Student: How does a binder grip a surface that mixes acidic helices with exposed strand backbone? The target is a DUF4286 family protein from Pseudomonadota.

Target: MGDTKTTLVEFVVQGPAPDEWRMVLVEQGPWAPPLDGHLSRLQDRMYGCVEAALDGQLAERFPQSHGQHVVIQIDCYDLPRREVEEFFDRFSQGVFKYPDYRDALVASPFVKTLRFEIAFDADDRT

Starting nanobody: EVQLVESGGGLVQTGDSLRLSCAASGSDLSLYSSAWFRQAPGKQRELVARVLRTGVTIYADFAKVRFTISRDTAKQTVYLQMSSLRPEDTAVYYCAVSDLTNMYWGQGTQVTVSS

This is the structural model for those sequences.
């Protein structure tokens, strides 16, 4: 029996700019090989975050975020950095090249822009 | 917490149509976006279609002409209407729903398309 539930967002924070809101995903390793299942689950989380921003779920829970900038932030601990960065780059550069996701972003009244960030262990970002 | 049960899979012939259903219980389906995914043997799971809470639909390229996602919140059910089925559509089909904090998955229903 596989997982029937996947955590999407650990928490939401405003900032550092006052018109910017961050949907924070935490990925805690170690990831035992093979990586395919772990990356598939991360992909599911990232798509879910994009959709929750675009369809107003973020704005419903956090009304001040309505129409503002959204960042999907992935904080990684004890993960295989090269493989995860390659996946992240493909996803973040590609998702809005699909017409349906691009059109949904353009049409959304809930999100002005949507972008992605990734960090590995806290020291890499500070 | 929401639970999902897929049904409607089976063995069909090339060219047939098939309607998959995903019954939601334990929570109101209107609170979620909904999706169908599929996974063929030896392949990665892939999106088939999504419907956002706003009614916006998103389809994979292979599905855009032949498949339709819909939902009926009164019946608490998500549907995937598949037409002109081909052997390459053979896979386990999974229903999923998500809110801001979690994504929930069904256990899948097998669709097998023979020549």
């Amino acid at each position: 029996m596989g997982d029937t539930k996947t955590t999407l967002v650990e928490f939401v924070v405003q900032g550092p700019a006052p018109d910017e809101w961050r949907m924070v995903l935490v990925e805690q390793g170690p990831w035992a090989p093979p990586l395919d299942g772990h990356l598939s689950r991360l992909q599911d989380r990232m798509y879910g975050c994009v959709e929750a921003a675009l369809d107003g779920q973020l704005a419903e829970r956090f009304p001040q975020s309505h129409g503002q900038h959204v960042v999907i932030q992935i904080d990684c601990y004890d993960l295989p950095r090269r493989e995860v960065e390659e996946f992240f780059d493909r996803f973040s550069q590609g998702v809005f090249k699909y017409p349906d996701y691009r059109d949904a972003l353009v049409a959304s009244p809930f999100v002005k822009t949507l972008r992605f960030e990734i960090a590995f262990d806290a020291d890499d970002r500070t | 917490e929401v639970q999902l049960v897929e049904s409607g899979g089976g063995l069909v012939q090339t060219g047939d149509s098939l309607r998959l259903s995903c019954a939601a219980s334990g929570s109101d389906l209107s609170l979620y976006s909904s999706a169908w995914f599929r996974q063929a043997p030896g392949k990665q799971r892939e999106l088939v279609a999504r419907v956002l809470r706003t009614g916006v639909t998103i389809y994979a390229d292979f599905a855009k002409v032949r498949f339709t996602i819909s939902r009926d919140t009164a019946k608490q059910t998500v549907y995937l209407q598949m037409s002109s089925l081909r052997p390459e559509d053979t896979a386990v089909y999974y229903c999923a729903v998500s809110d801001l904090t979690n994504m929930y998955w069904g256990q899948g229903t097998q669709v097998t398309v023979s020549s």

Tutor: It has to accommodate both charged side chains and backbone hydrogen-bonding groups. All structures and outcomes here are computed, with none confirmed by experiment. Numbering is sequential along each chain.

Student: Does S to D at position 98, in CDR3, make the binder less effective?

Tutor: Yes, it is predicted to. S98 has a backbone hydrogen bond to target Q57. Aspartate loses it and sits near target E51, which probably repels it.

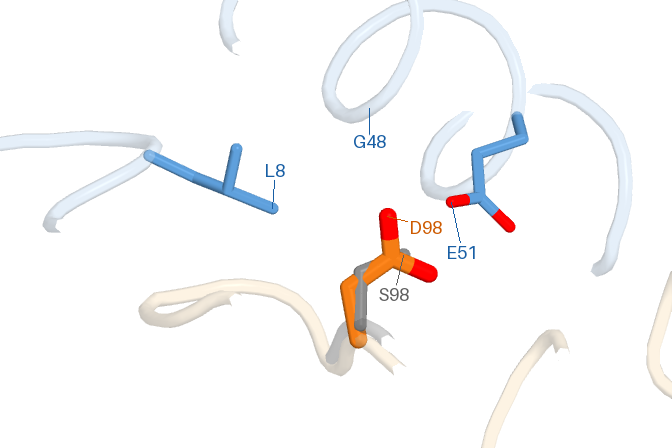
S to D at 98 near target L8, G48 and E51, with the old side chain gray, the new orange and target residues blue. Each close-up shows one of several predicted models, with close polar atoms joined by dashes; the text goes by what most predictions agree on, which may be fewer bonds.

Student: Does D to F at neighboring position 99 reduce affinity?

Tutor: Yes, predicted affinity falls. Both residues only graze the target around L8 and Q57, so the ring finds little to grip. The contacts don't explain the loss.

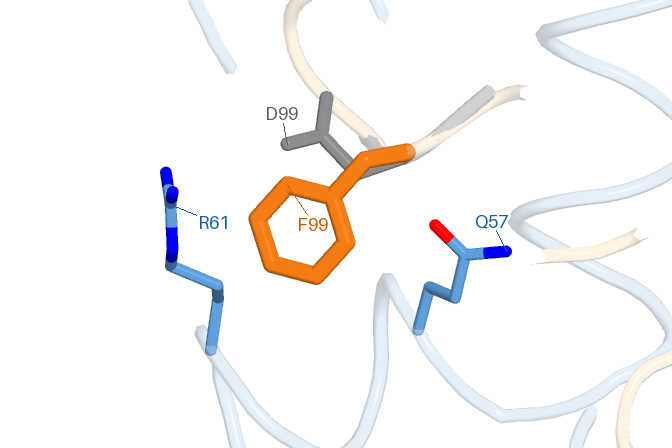
D to F at 99, with target Q57 and R61.

Student: How does a variant with L to N at position 52 and I to N at 58, in CDR2, compare?

Tutor: It is modelled as binding far more weakly. Position 52 loses packing against target E51, and 58 against target D100. Nonpolar bulk may matter even beside acids, though the swaps' effects are inseparable.

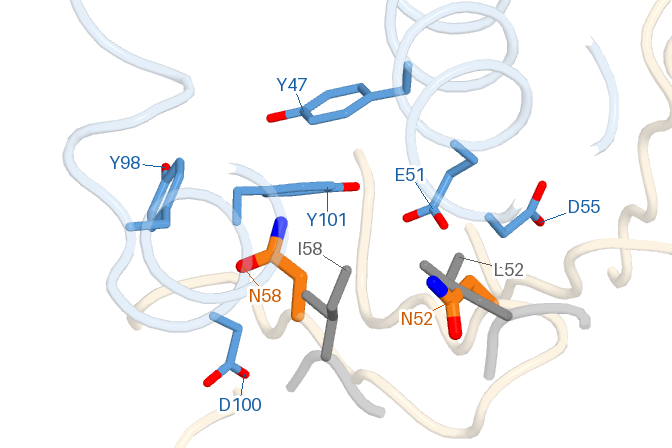
L to N at 52 and I to N at 58, with target E51, D55, D100 and Y101.

Student: How does Y to E at position 104, in CDR3, affect the favorability of binding?

Tutor: The computed favorability drops sharply. Glutamate still touches target K5 but forms no salt bridge, and binder E1 loses its own bridge to K5. A ring may cover lysine's hydrocarbon stem better.

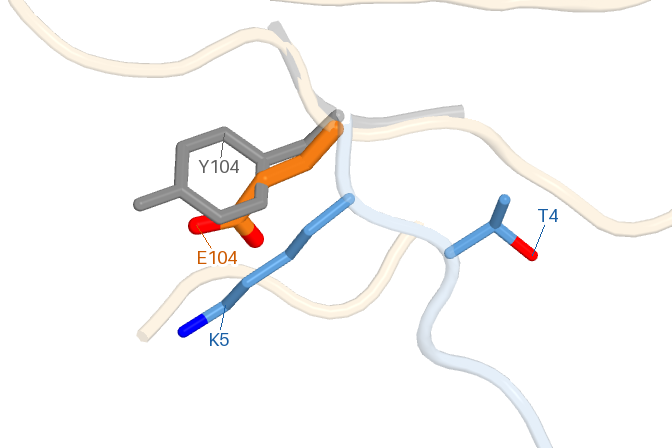
Y to E at 104, with target T4 and K5.

Student: Do R to N at position 50, in CDR2, and S to P at 98 make it less effective?

Tutor: Yes, far less in the prediction, and no reliable binding arrangement emerges. The swaps remove R50, which pairs with target E51 and hydrogen-bonds to target Y101, and constrain CDR3's backbone. Either could be responsible.

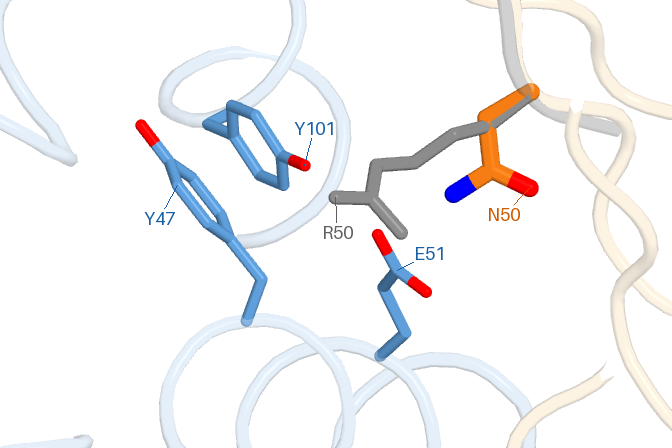
R to N at 50, overlaid on the earlier pose, with target Y47, E51 and Y101.

Student: Does R to I at position 53, in CDR2, reduce affinity?

Tutor: Yes, predicted affinity plunges. Isoleucine still rests against target D55 and Q57, but loses the salt bridge to E60 and backbone hydrogen bond to D55. Packing alone seems insufficient here.

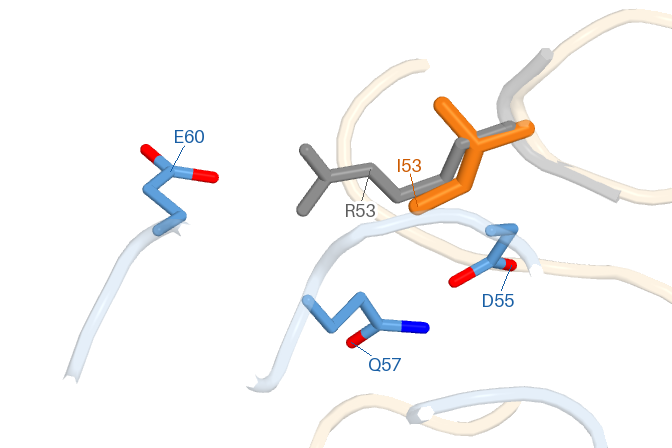
R to I at 53, with target D55, Q57 and E60.

Student: How does S to R at position 33, in CDR1, compare?

Tutor: It is modelled as binding far more tightly and becomes the incumbent, our best so far. Serine scarcely reaches the target. Arginine lies against E51, A52 and D55, pairs with E51, and hydrogen-bonds to Q57 and G48's backbone, apparently filling unused space.

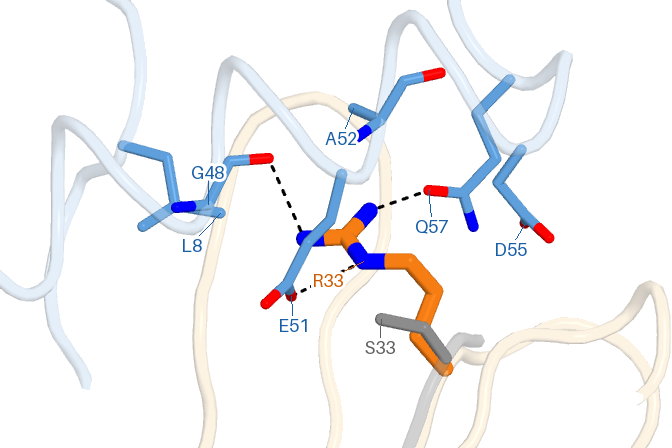
S to R at 33, with target G48, E51, A52, D55 and Q57.

Student: With R33 kept, how does L to H at position 52 affect favorability?

Tutor: It falls steeply in the prediction. Histidine touches target E51 but loses D55, and binder R53 and T54 lose backbone hydrogen bonds to D55. This polar ring may seat the loop poorly.

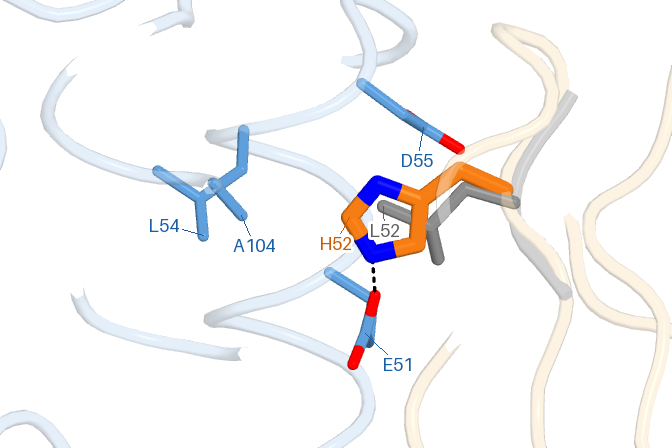
L to H at 52, with target E51 and D55.

Student: Do R to Y at position 50 and L to Y at 52 make it less effective?

Tutor: Yes, by the prediction. Y52 adds packing on target L54, but Y50 trades the E51 salt bridge for a hydrogen bond and loses target Y101. The missing charge may outweigh the added surface.

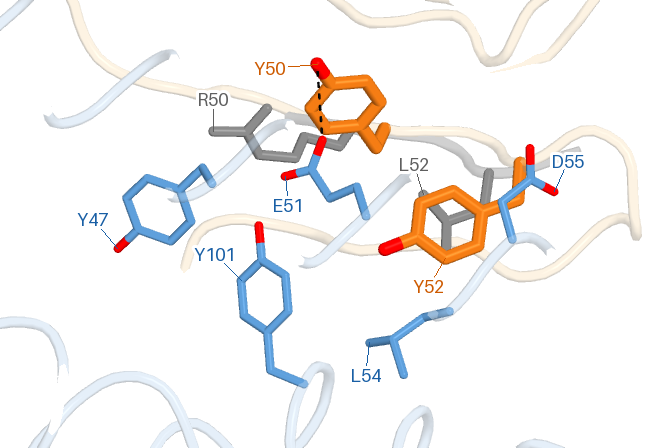
R to Y at 50 and L to Y at 52, with target E51, L54, D55 and Y101.

Student: Do Y to G at position 32, in CDR1, and L to N at 52 reduce affinity?

Tutor: Yes, predicted affinity falls greatly. N52 again loses target E51, and binder R53 loses the salt bridge it now makes with target D55. Position 32 only brushes target Q57 either way, though glycine could loosen the loop.

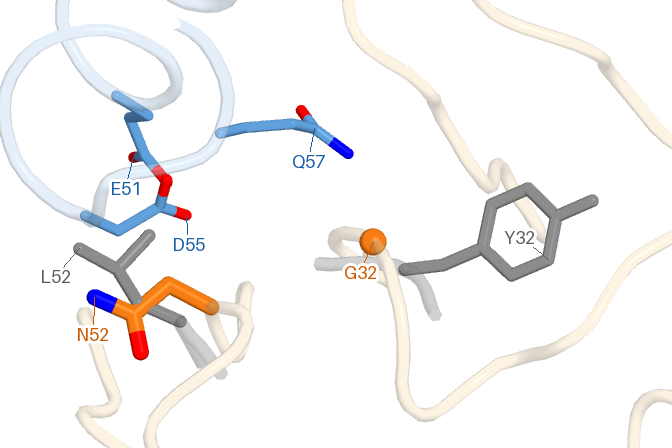
Y to G at 32 and L to N at 52, with target E51, D55 and Q57.

Student: How does R to P at position 53 compare with the incumbent?

Tutor: It is expected to bind far more weakly, with no trustworthy placement on the target. Proline has neither the charge to pair with target D55 and E60 nor a backbone NH to donate.

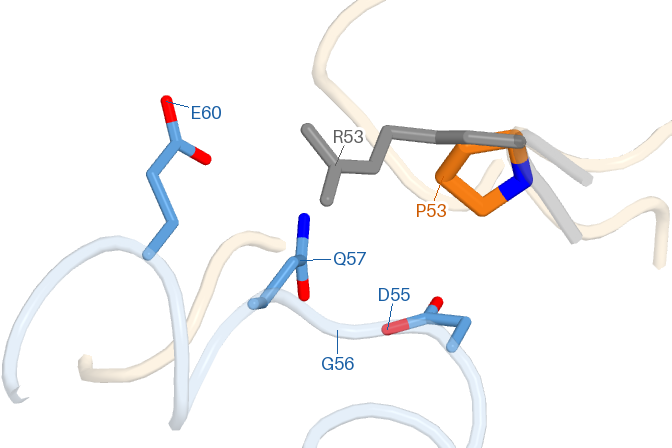
R to P at 53, with target D55, Q57 and E60.

Student: How do L to F at position 52 and T to F at 101, in CDR3, affect favorability?

Tutor: The computed favorability rises, and both swaps enter the incumbent. F52 keeps target E51 and D55 while reaching L54. F101 retains the backbone pairing with target L8, extends it to V9, and packs against V9 and R61. Either ring, or both, may supply the gain.

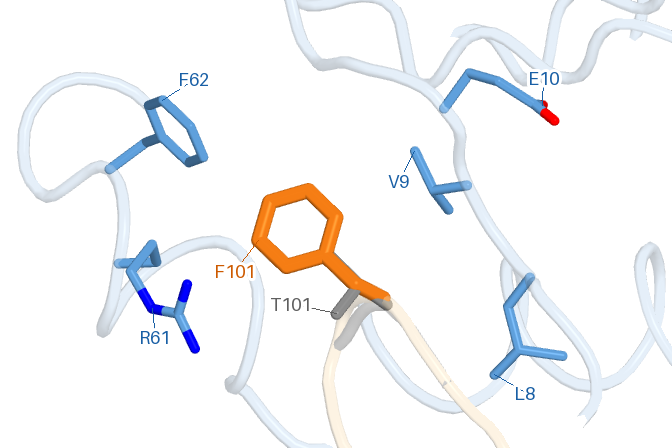
T to F at 101, with target L8, V9 and R61.

Student: Do L to Y at position 31, in CDR1, and R to F at 33 make it less effective?

Tutor: No, it is predicted to be about equally effective, so the incumbent stays. Y31 preserves a backbone hydrogen bond to target Q57. F33 loses arginine's polar bonds but still covers target E51, A52 and D55. Filling that space may matter more than charge, although Y31 could be compensating.

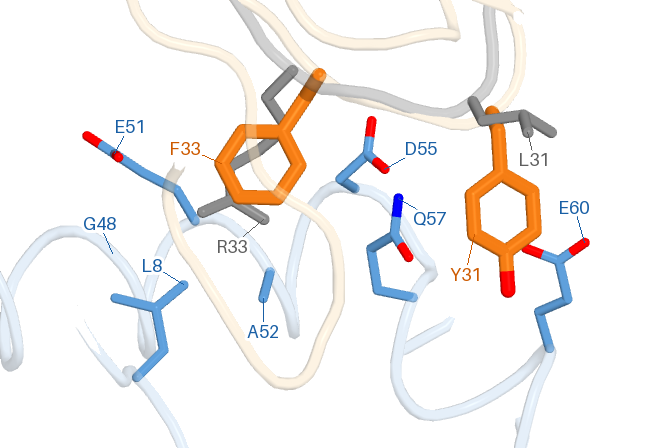
L to Y at 31 and R to F at 33, with target E51, A52, D55 and Q57.

Student: Do L to S at position 100 and N to D at 102, in CDR3, reduce affinity?

Tutor: Yes, predicted affinity drops heavily. D102 gains a salt bridge to target K5, but serine gives up leucine's packing against target L58, R61 and F62. Losing that hydrophobic anchor plausibly dominates.

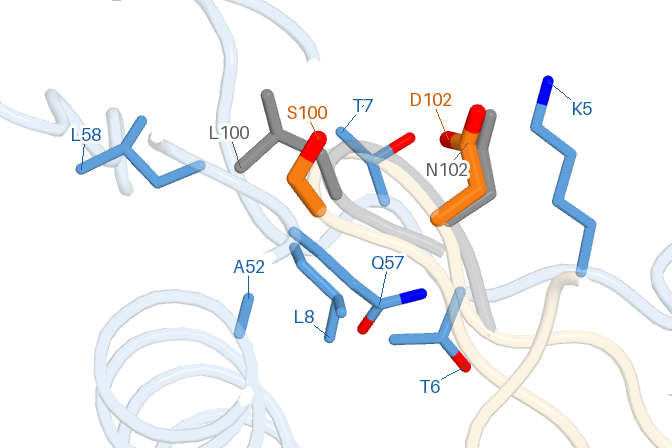
L to S at 100 and N to D at 102, with target K5, L8 and L58.

Student: How does a variant with F to Y at position 52 and R to H at 53 compare?

Tutor: It is modelled as binding far more weakly. Y52 loses target L54 and D55. H53, shorter and mostly uncharged, hydrogen-bonds to D55 but bridges to neither D55 nor E60. Both losses may contribute.

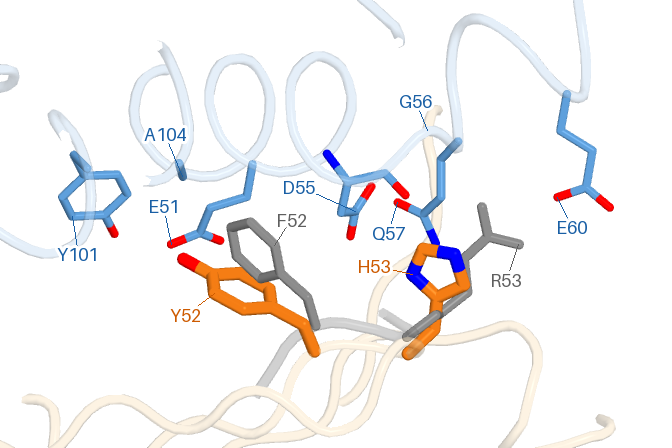
F to Y at 52 and R to H at 53, with target E51, D55 and E60.

Student: How do L to F at position 29, in CDR1, and R to S at 33 affect favorability?

Tutor: It declines sharply in the prediction. Neither residue at 29 holds a steady target contact, while serine gives up arginine's packing and bonds around target E51. That reversal is the likelier cause.

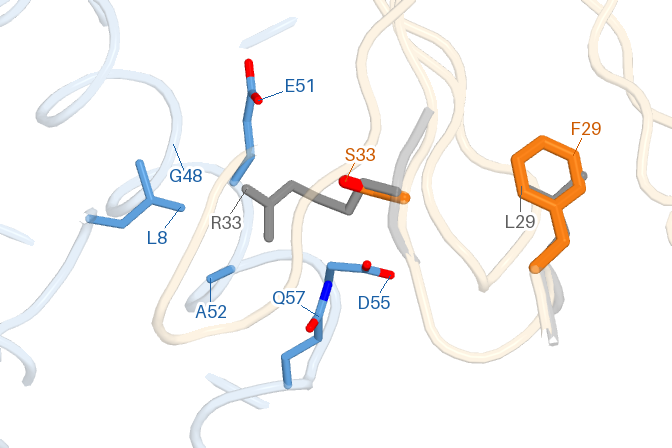
L to F at 29 and R to S at 33, with target E51, A52, D55 and Q57.

Student: Which design is best overall?

Tutor: The one carrying R33, F52 and F101. It is predicted to bind far better than the start, with a confidently modelled interface.

Final sequence: EVQLVESGGGLVQTGDSLRLSCAASGSDLSLYRSAWFRQAPGKQRELVARVFRTGVTIYADFAKVRFTISRDTAKQTVYLQMSSLRPEDTAVYYCAVSDLFNMYWGQGTQVTVSS

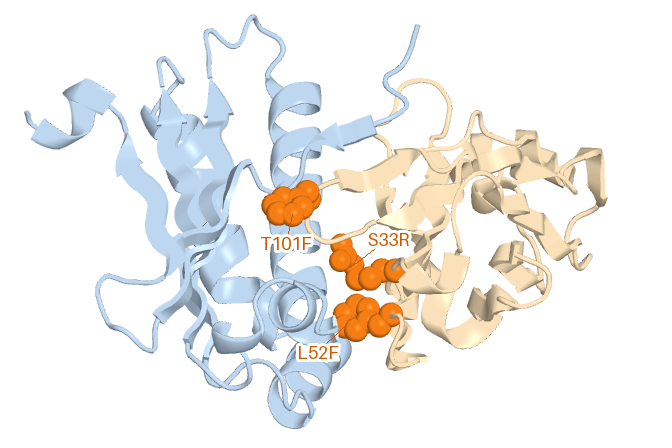
The final complex, with the target pale blue, the binder pale orange and changed side chains as orange spheres.

Student: What does this target want from a binder?

Tutor: The predictions favor arginines at binder positions 50 and 53, facing target E51, D55 and E60, and a large side chain at 33, arginine or possibly phenylalanine. They favor nonpolar packing at 52, probably also at 58 and 100, and tyrosine at 104 against target K5. From 101 to 105, the binder's backbone pairs with the target's N-terminal stretch, with phenylalanine at 101 adding packing.

They disfavor acids at 98 and 104, phenylalanine at 99, histidine at 52 and every replacement tried for R53. Variants with small polar residues at the packing positions also fare poorly: even this acidic surface appears to need close packing alongside complementary charge.